# Fitting a minibinder to a DUF1476 protein

Let's begin with a phenylalanine. It is the only aromatic residue in our site, a mostly helical surface that mixes hydrophobic and charged side chains. The target is a DUF1476 domain-containing protein from Pseudovibrio.

Here is its sequence: MTTFDNREKSFEHGFAIGSELAFKARARRNQMIGLWAGEKLGMDAAAADAYASELVALDLKPEADDVVFERIAEDFAKAGVAQSHHQIRRNMMQMQIEAERQVRESV

And here is our starting minibinder, 71 residues long: HEEEEEEEEEEEKEQLMRAIKIEINIIIILIKALEEAKNSPKPDKEIIRRIEIIIEFSIGQLIEQIRRLKA

This is the structural model for those sequences.
């Protein structure tokens, strides 16, 4: 018997609690990075909120990967924003850590 | 000395207010995503159910945060 197999089955069937917190943390991270990116794009508060909402909606499926980063990188390149791919990823990582902290403390 | 304690208490209230604003914004964003998912030509019931559960959970957290602010 392998504990690794049991963890995989539990993860798939334990979809409810752990994945709900991860989903919320990912949505909160996407909101935060969207507000930051909107500011760098020169948006006012209402436009930045709408931009963040678009990023959250873009990344709702569990299998989605890098879609938020790619959208921000594309938008920054089109607008001539002087933020590198490394800077975007670093901010996303920092915001992921903070989002996970906020979600965990709320529970 | 007493001013430092008042500044720390006010800072904690400001942090809680920011957390409440964050929670409200997330709930609003999830409601928008829920409406889009429900109005899709081919709605994904699993995504819709997931968003609904998280919205309900988030509303409970918001109520608790507001209760803490008023305490």
């Amino acid at each position: 018997m392998t504990t690794f197999d049991n963890r995989e089955k539990s993860f798939e069937h334990g979809f409810a609690i752990g994945s709900e917190l991860a989903f919320k943390a990912r949505a909160r991270r996407n909101q935060m990075i969207g507000l930051w990116a909107g500011e760098k794009l020169g948006m006012d508060a209402a436009a930045a909120d709408a931009y963040a909402s678009e990023l959250v909606a873009l990344d709702l499926k569990p299998e989605a990967d890098d879609v938020v980063f790619e959208r921000i990188a594309e938008d920054f390149a089109k607008a001539g924003v002087a933020q590198s791919h490394h800077q975007i990823r670093r901010n996303m990582m920092q915001m992921q850590i903070e989002a996970e902290r906020q979600v965990r403390e709320s529970v | 000395h007493e001013e430092e304690e008042e500044e720390e208490e006010e800072e904690e209230k400001e942090q809680l207010m920011r957390a409440i604003k964050i929670e409200i914004n997330i709930i609003i964003i999830l409601i928008k995503a829920l409406e889009e998912a429900k109005n899709s030509p081919k709605p994904d019931k699993e995504i819709i159910r997931r968003i609904e559960i998280i919205i309900e959970f988030s509303i409970g957290q918001l109520i608790e945060q507001i209760r803490r602010l008023k305490a």

Nobody has made or tested these binders; structures and outcomes alike are computed.

Two binder helices meet the target. We compare each mutant with the parent, the best design so far. Mutations are always in the binder, and I'll say when residues are the target's.

## Mutant 1

We start with A to G at position 33 in helix 1 and I to N at position 51 in helix 2. A33 grazes target L60, and I51 rests against it. By the model's reckoning, this is a weaker binder than the parent. No reliable pose emerges, but both mutations plausibly remove hydrophobic cover from that leucine.

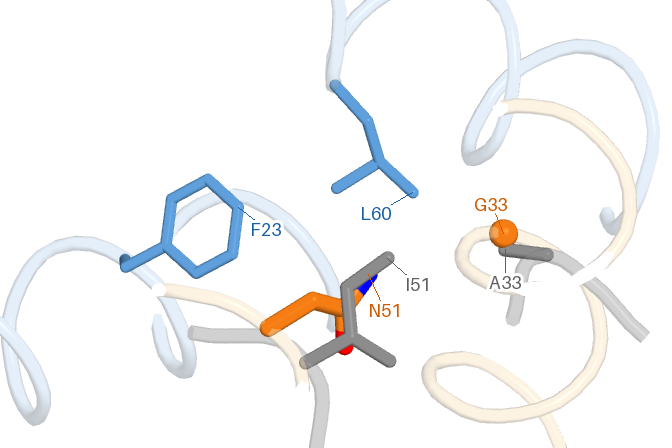
A to G at position 33 and I to N at position 51, with old side chains gray, new ones orange, and target F23 and L60 blue. In every panel, a dashed line is a polar contact in that particular model; the text goes by what most predictions agree on, which may be fewer bonds.

## Mutant 2

Next come I to E at position 22 in helix 1 and E to L at position 46 in helix 2. I22 lies against target Q102; E46 has no steady partner. Predicted affinity stands below the parent's. The placement is uncertain, though position 22 may tolerate charge poorly.

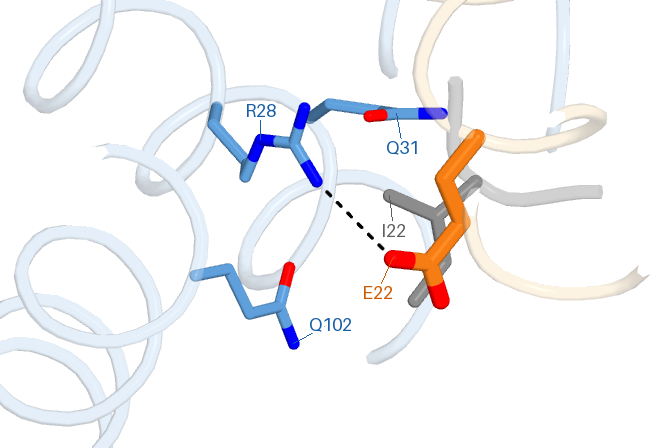
I to E at position 22, with target R28, Q31 and Q102.

## Mutant 3

In helix 2, take I to M at position 54 and Q to I at position 61. I54 touches target F23 and K24, and Q61 hydrogen-bonds to that lysine. The computed affinity trails the parent's. Without a dependable pose, contacts can't tell us why.

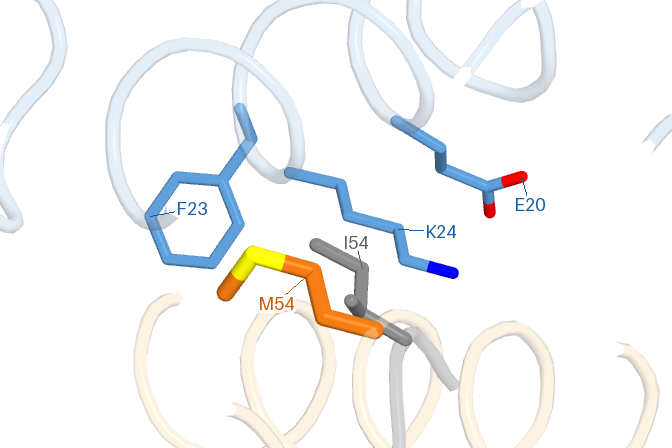
I to M at position 54, overlaid on the parent's pose, with target E20, F23 and K24.

## Mutant 4

Now try I to L at position 22, against target Q102, and F to S at position 57, a helix 2 residue without steady contact. Modelled binding seems stronger than the parent's, so both carry forward. L22 keeps the contact, and S57 brushes target E20. Leucine may fit better, or serine may suit an acidic neighbour better than an idle ring does.

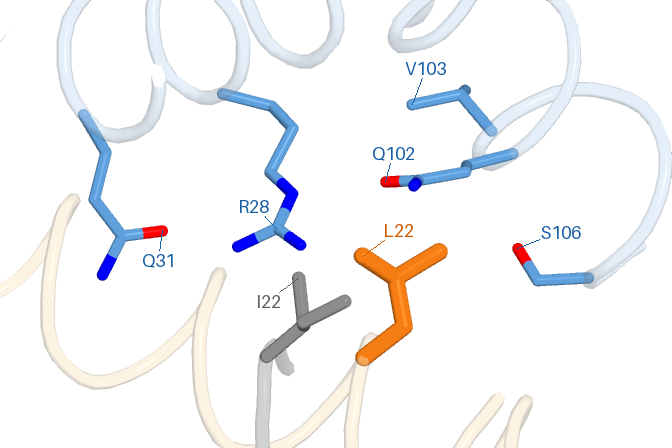
I to L at position 22, with target Q102, V103 and S106.

## Mutant 5

Helix 1 gets E to F at position 23 and I to V at position 29. E23 forms a salt bridge with target K24, while I29 meets target Q31 and V56. With these changes, predicted affinity falls sharply. There is no trustworthy pose; losing a polar partner and shortening a packing side chain could both hurt.

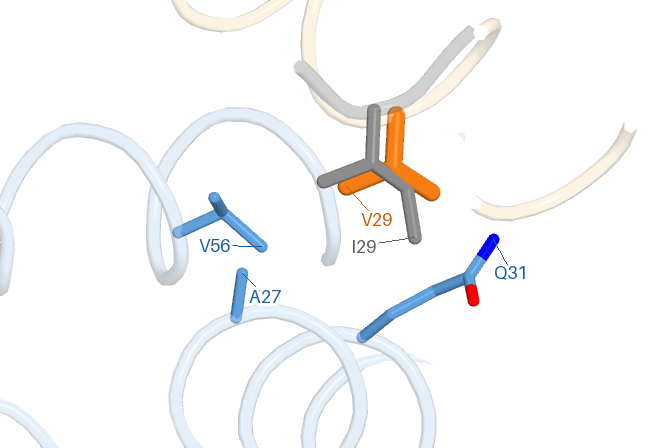
I to V at position 29, with target A27, Q31 and V56.

## Mutant 6

Here we have A to L at position 19, I to Q at position 26 and Q to L at position 61. In helix 1, A19 touches target S106 and I26 leans on target K24, Q61's hydrogen-bond partner. The trio renders the binder far less sticky in the model. Its pose is unresolved, but glutamine may cover the lysine's hydrocarbon stem poorly.

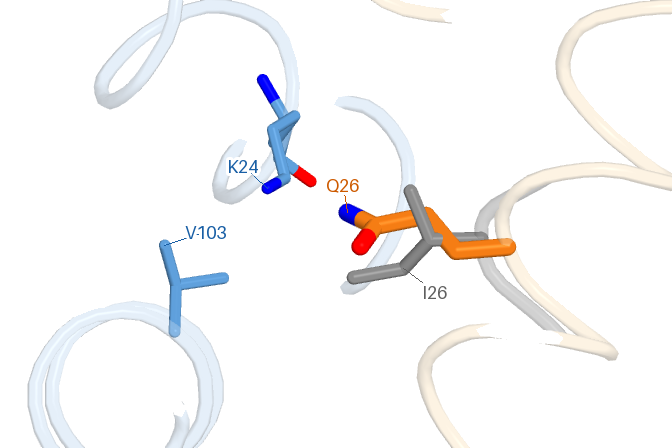
I to Q at position 26, overlaid on the parent's pose, with target K24 and V103.

## Mutant 7

Consider A to S at position 19, beside target S106, and L to V at position 30, where helix 1 meets target F23. The model reckons this a weaker binder than the parent. Both contacts survive, so they don't explain the loss.

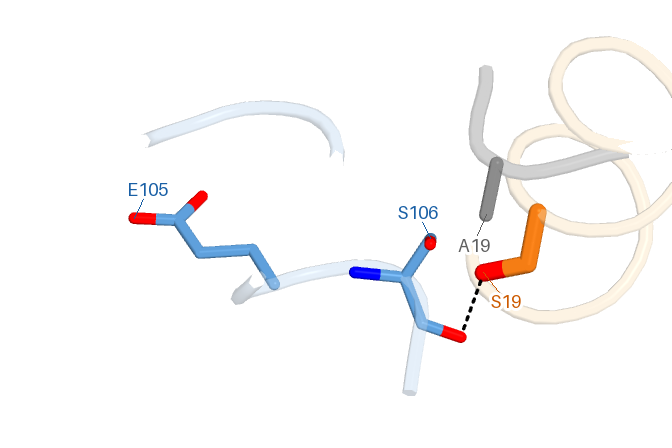
A to S at position 19, with target E105 and S106.

## Mutant 8

Helix 2 takes I to T at position 47, R to I at position 50 and I to F at position 54. I47 contacts target K61, R50 target F23, and I54 target E20, F23 and K24. Expected affinity stands far below the parent's. T47 shifts to target L60, I50 only skims target L60 and P62, and F54 keeps just target F23. The packing around that target ring probably loosens.

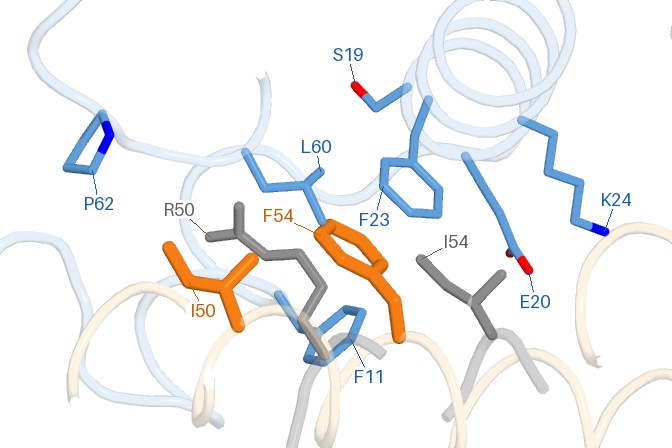
I to F at position 54 and R to I at position 50, with target E20, F23, K24, L60 and P62.

## Mutant 9

Next are A to I at position 33, I to V at position 54 and Q to F at position 65. A33 grazes target V56 and L60, I54 spans target E20, F23 and K24, and Q65, in helix 2, hydrogen-bonds to target S106's backbone. The computed affinity trails the parent's badly. No convincing pose appears, though phenylalanine's side chain cannot supply that bond.

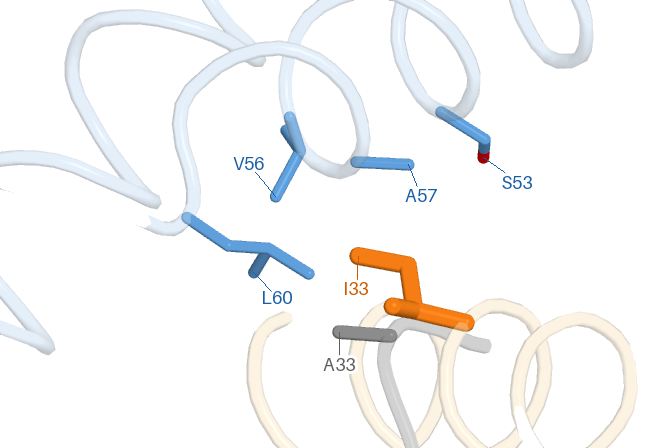
A to I at position 33, with target V56, A57 and L60.

## Mutant 10

Late in helix 1 come E to V at position 36 and A to L at position 37, with S to K at position 40 in the loop. Only E36 has a steady contact, target A57. Predicted binding seems stronger, and all three join the parent.

V36 sits on target S53 and A57, and L37 on target A57 and L60, while K40 stays free. I29 also gains target R28, and K32 target D49. The likely benefit is a longer hydrophobic face.

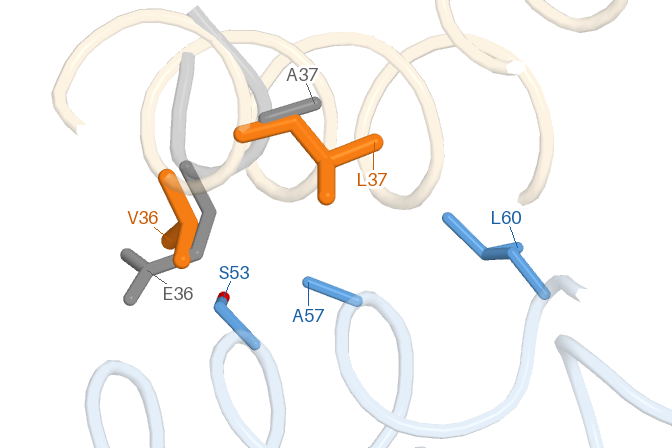
E to V at position 36 and A to L at position 37, with the old binder overlaid on the new pose beside target S53, A57 and L60.

## Mutant 11

Now take L to M at positions 30 and 37, and S to I at position 57. L30 touches target F23, L37 covers target A57 and L60, and S57 hydrogen-bonds to target E20. Through these mutations, modelled affinity falls. All three new residues make only glancing contact. Flexible methionines may pack less snugly, and isoleucine lacks serine's hydroxyl.

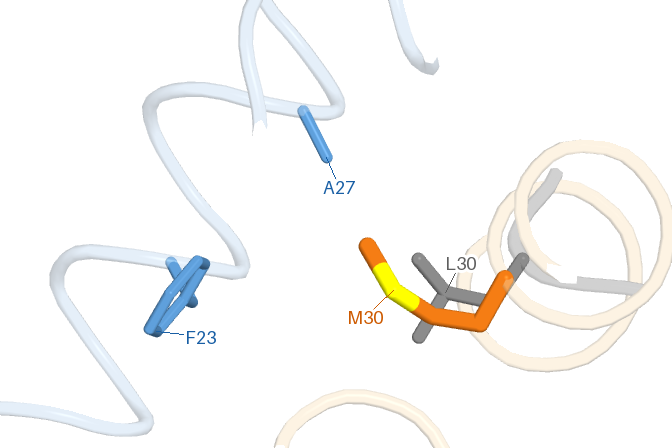
L to M at position 30, with target F23 and A27.

## Mutant 12

This pair is I to Y at position 29 and I to E at position 54. I29 nestles among target R28, Q31 and V56; I54 lies on target F23. The prediction makes this binder much less sticky. Y29 retains only target Q31, and E54, still on the ring, approaches target E20. Lost packing and like-charge repulsion probably both contribute.

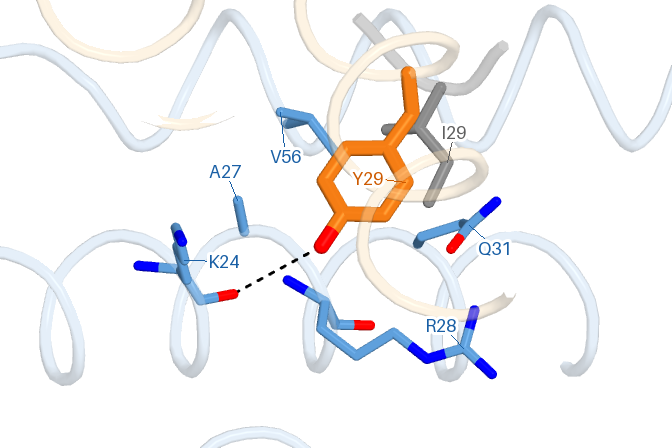
I to Y at position 29, with target R28, Q31 and V56.

## Mutant 13

Try K to Y at position 32, A to L at position 33 and S to R at position 57. K32 salt-bridges target D49, A33 fits against target V56 and A57, and S57 bonds to target E20. By the model's reckoning, binding is far weaker.

Y32 moves to target S53, L33 meets target A57 and L60, and R57 salt-bridges target E20. But I29, L37 and I47 each lose a contact, suggesting that added bulk wedges the surfaces apart.

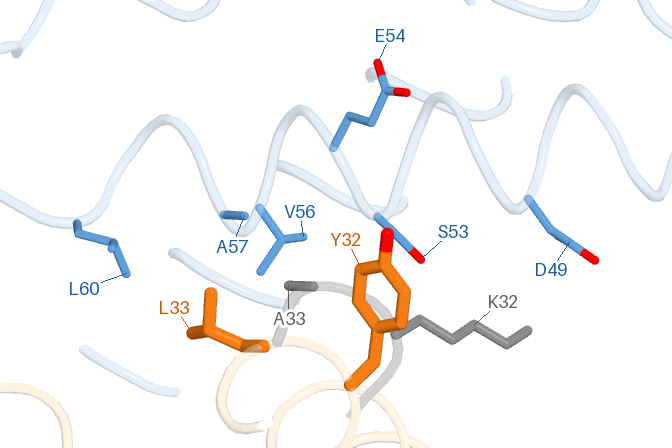
A to L at position 33 and K to Y at position 32, with target D49, S53, V56, A57 and L60.

## Mutant 14

Here are L to D at position 22 and L to S at position 30. L22 rests on target Q102 and V103, and L30 on target F23. Predicted affinity stands far below the parent's. D22 merely brushes target Q102 and S106, and S30 hardly reaches the ring. Short polar groups seem poor substitutes for these leucines.

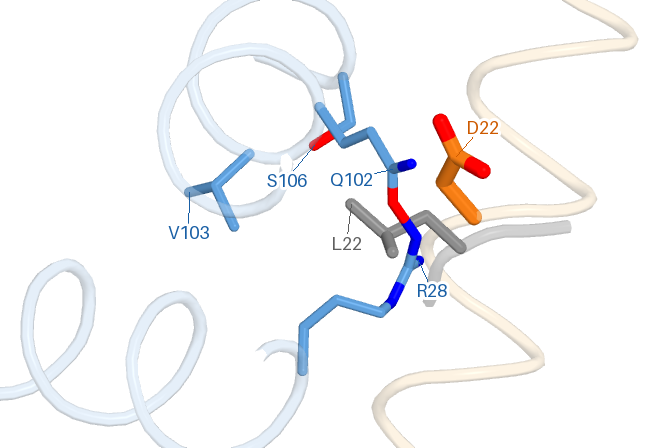
L to D at position 22, with target Q102, V103 and S106.

## Mutant 15

Now come E to Q at position 23 and Q to I at position 61. Both old residues engage target K24, by salt bridge and hydrogen bond respectively. The computed affinity far exceeds the parent's, and both mutations stay.

Q23 hydrogen-bonds to target K24 and the backbone of target S106, while I61 grazes target K24 and V107. L22 trades target V103 for target E105 and S106, and I26 picks up that valine. Unlike glutamate, glutamine both donates and accepts hydrogen bonds, which may let it link these two regions, although neither mutation is tested alone.

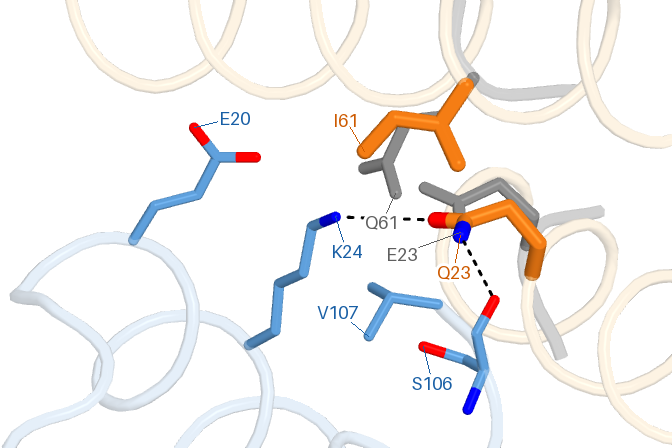
E to Q at position 23 and Q to I at position 61, with target K24, S106 and V107.

## Mutant 16

Take E to L at position 4, early in helix 1 with no steady partner, and L to F at position 30, on target F23. Modelled binding seems about level with the parent's, and we keep the parent. L4 stays free, while F30 reaches target F23, K24 and A27. Losses may offset that gain: Q23 releases target K24, and I54 leaves target E20 and K24.

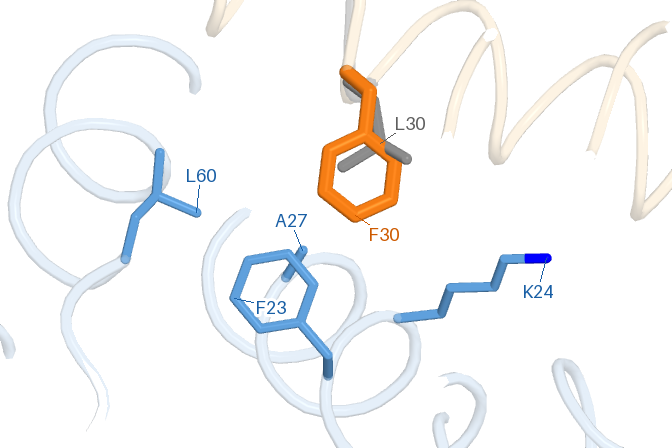
L to F at position 30, with target F23, K24 and A27.

## Mutant 17

Consider R to K at position 50, on target F23, and Q to L at position 65, bonded to target S106's backbone. With this pair, predicted affinity falls. K50 still meets the ring, but L65 only grazes the serine. Q23 gains a bond to target S106 and loses one to target K24, while L22 and I26 shed contacts. Losing Q65's hydrogen bond may unsettle this end.

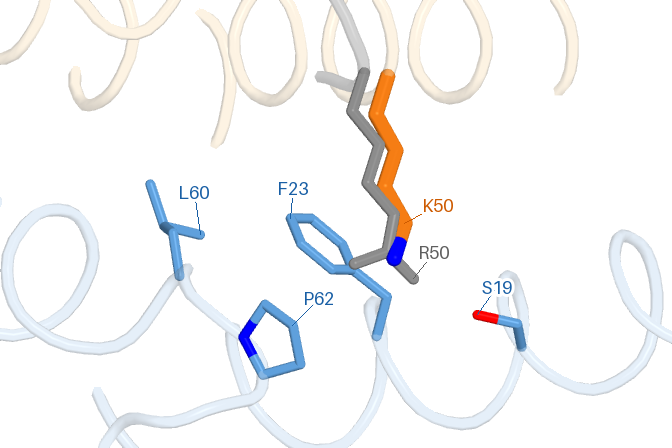
R to K at position 50, with target S19, F23, L60 and P62.

## What the target wants

The best design combines mutants 4, 10 and 15. Its interface is confidently modelled, and it is predicted to bind far better than the start.

Here is its sequence: HEEEEEEEEEEEKEQLMRAIKLQINIIIILIKALEVLKNKPKPDKEIIRRIEIIIESSIGILIEQIRRLKA

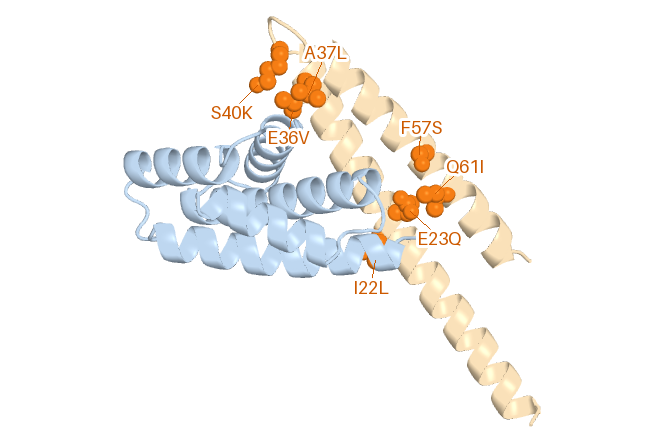
The final complex, with the target pale blue, the binder pale orange, and side chains that differ from the start as orange spheres.

Because mutations come in groups, our lessons for single positions are inferences. The predictions favor hydrophobic cover for target F23 from L30, I51 and I54, helped by R50. They favor aliphatic side chains at 29, 36, 37 and 47 around target V56, A57 and L60, with a small alanine at 33. L22 and I26 extend the packing to target Q102 and V103.

Around that core, they favor matched polar groups: glutamines at 23 and 65 for target S106's backbone, Q23 and S58 for target K24, and S57 for target E20. K32 and the loop's D44 pair with target D49 and K61 respectively. Position 61 can give up its hydrogen bond.

They disfavor acids at 22 or 54, shrinking 30, resizing 33, and replacing the isoleucines at 29 or 54. And they suggest that a new contact is worth little when it displaces those around it.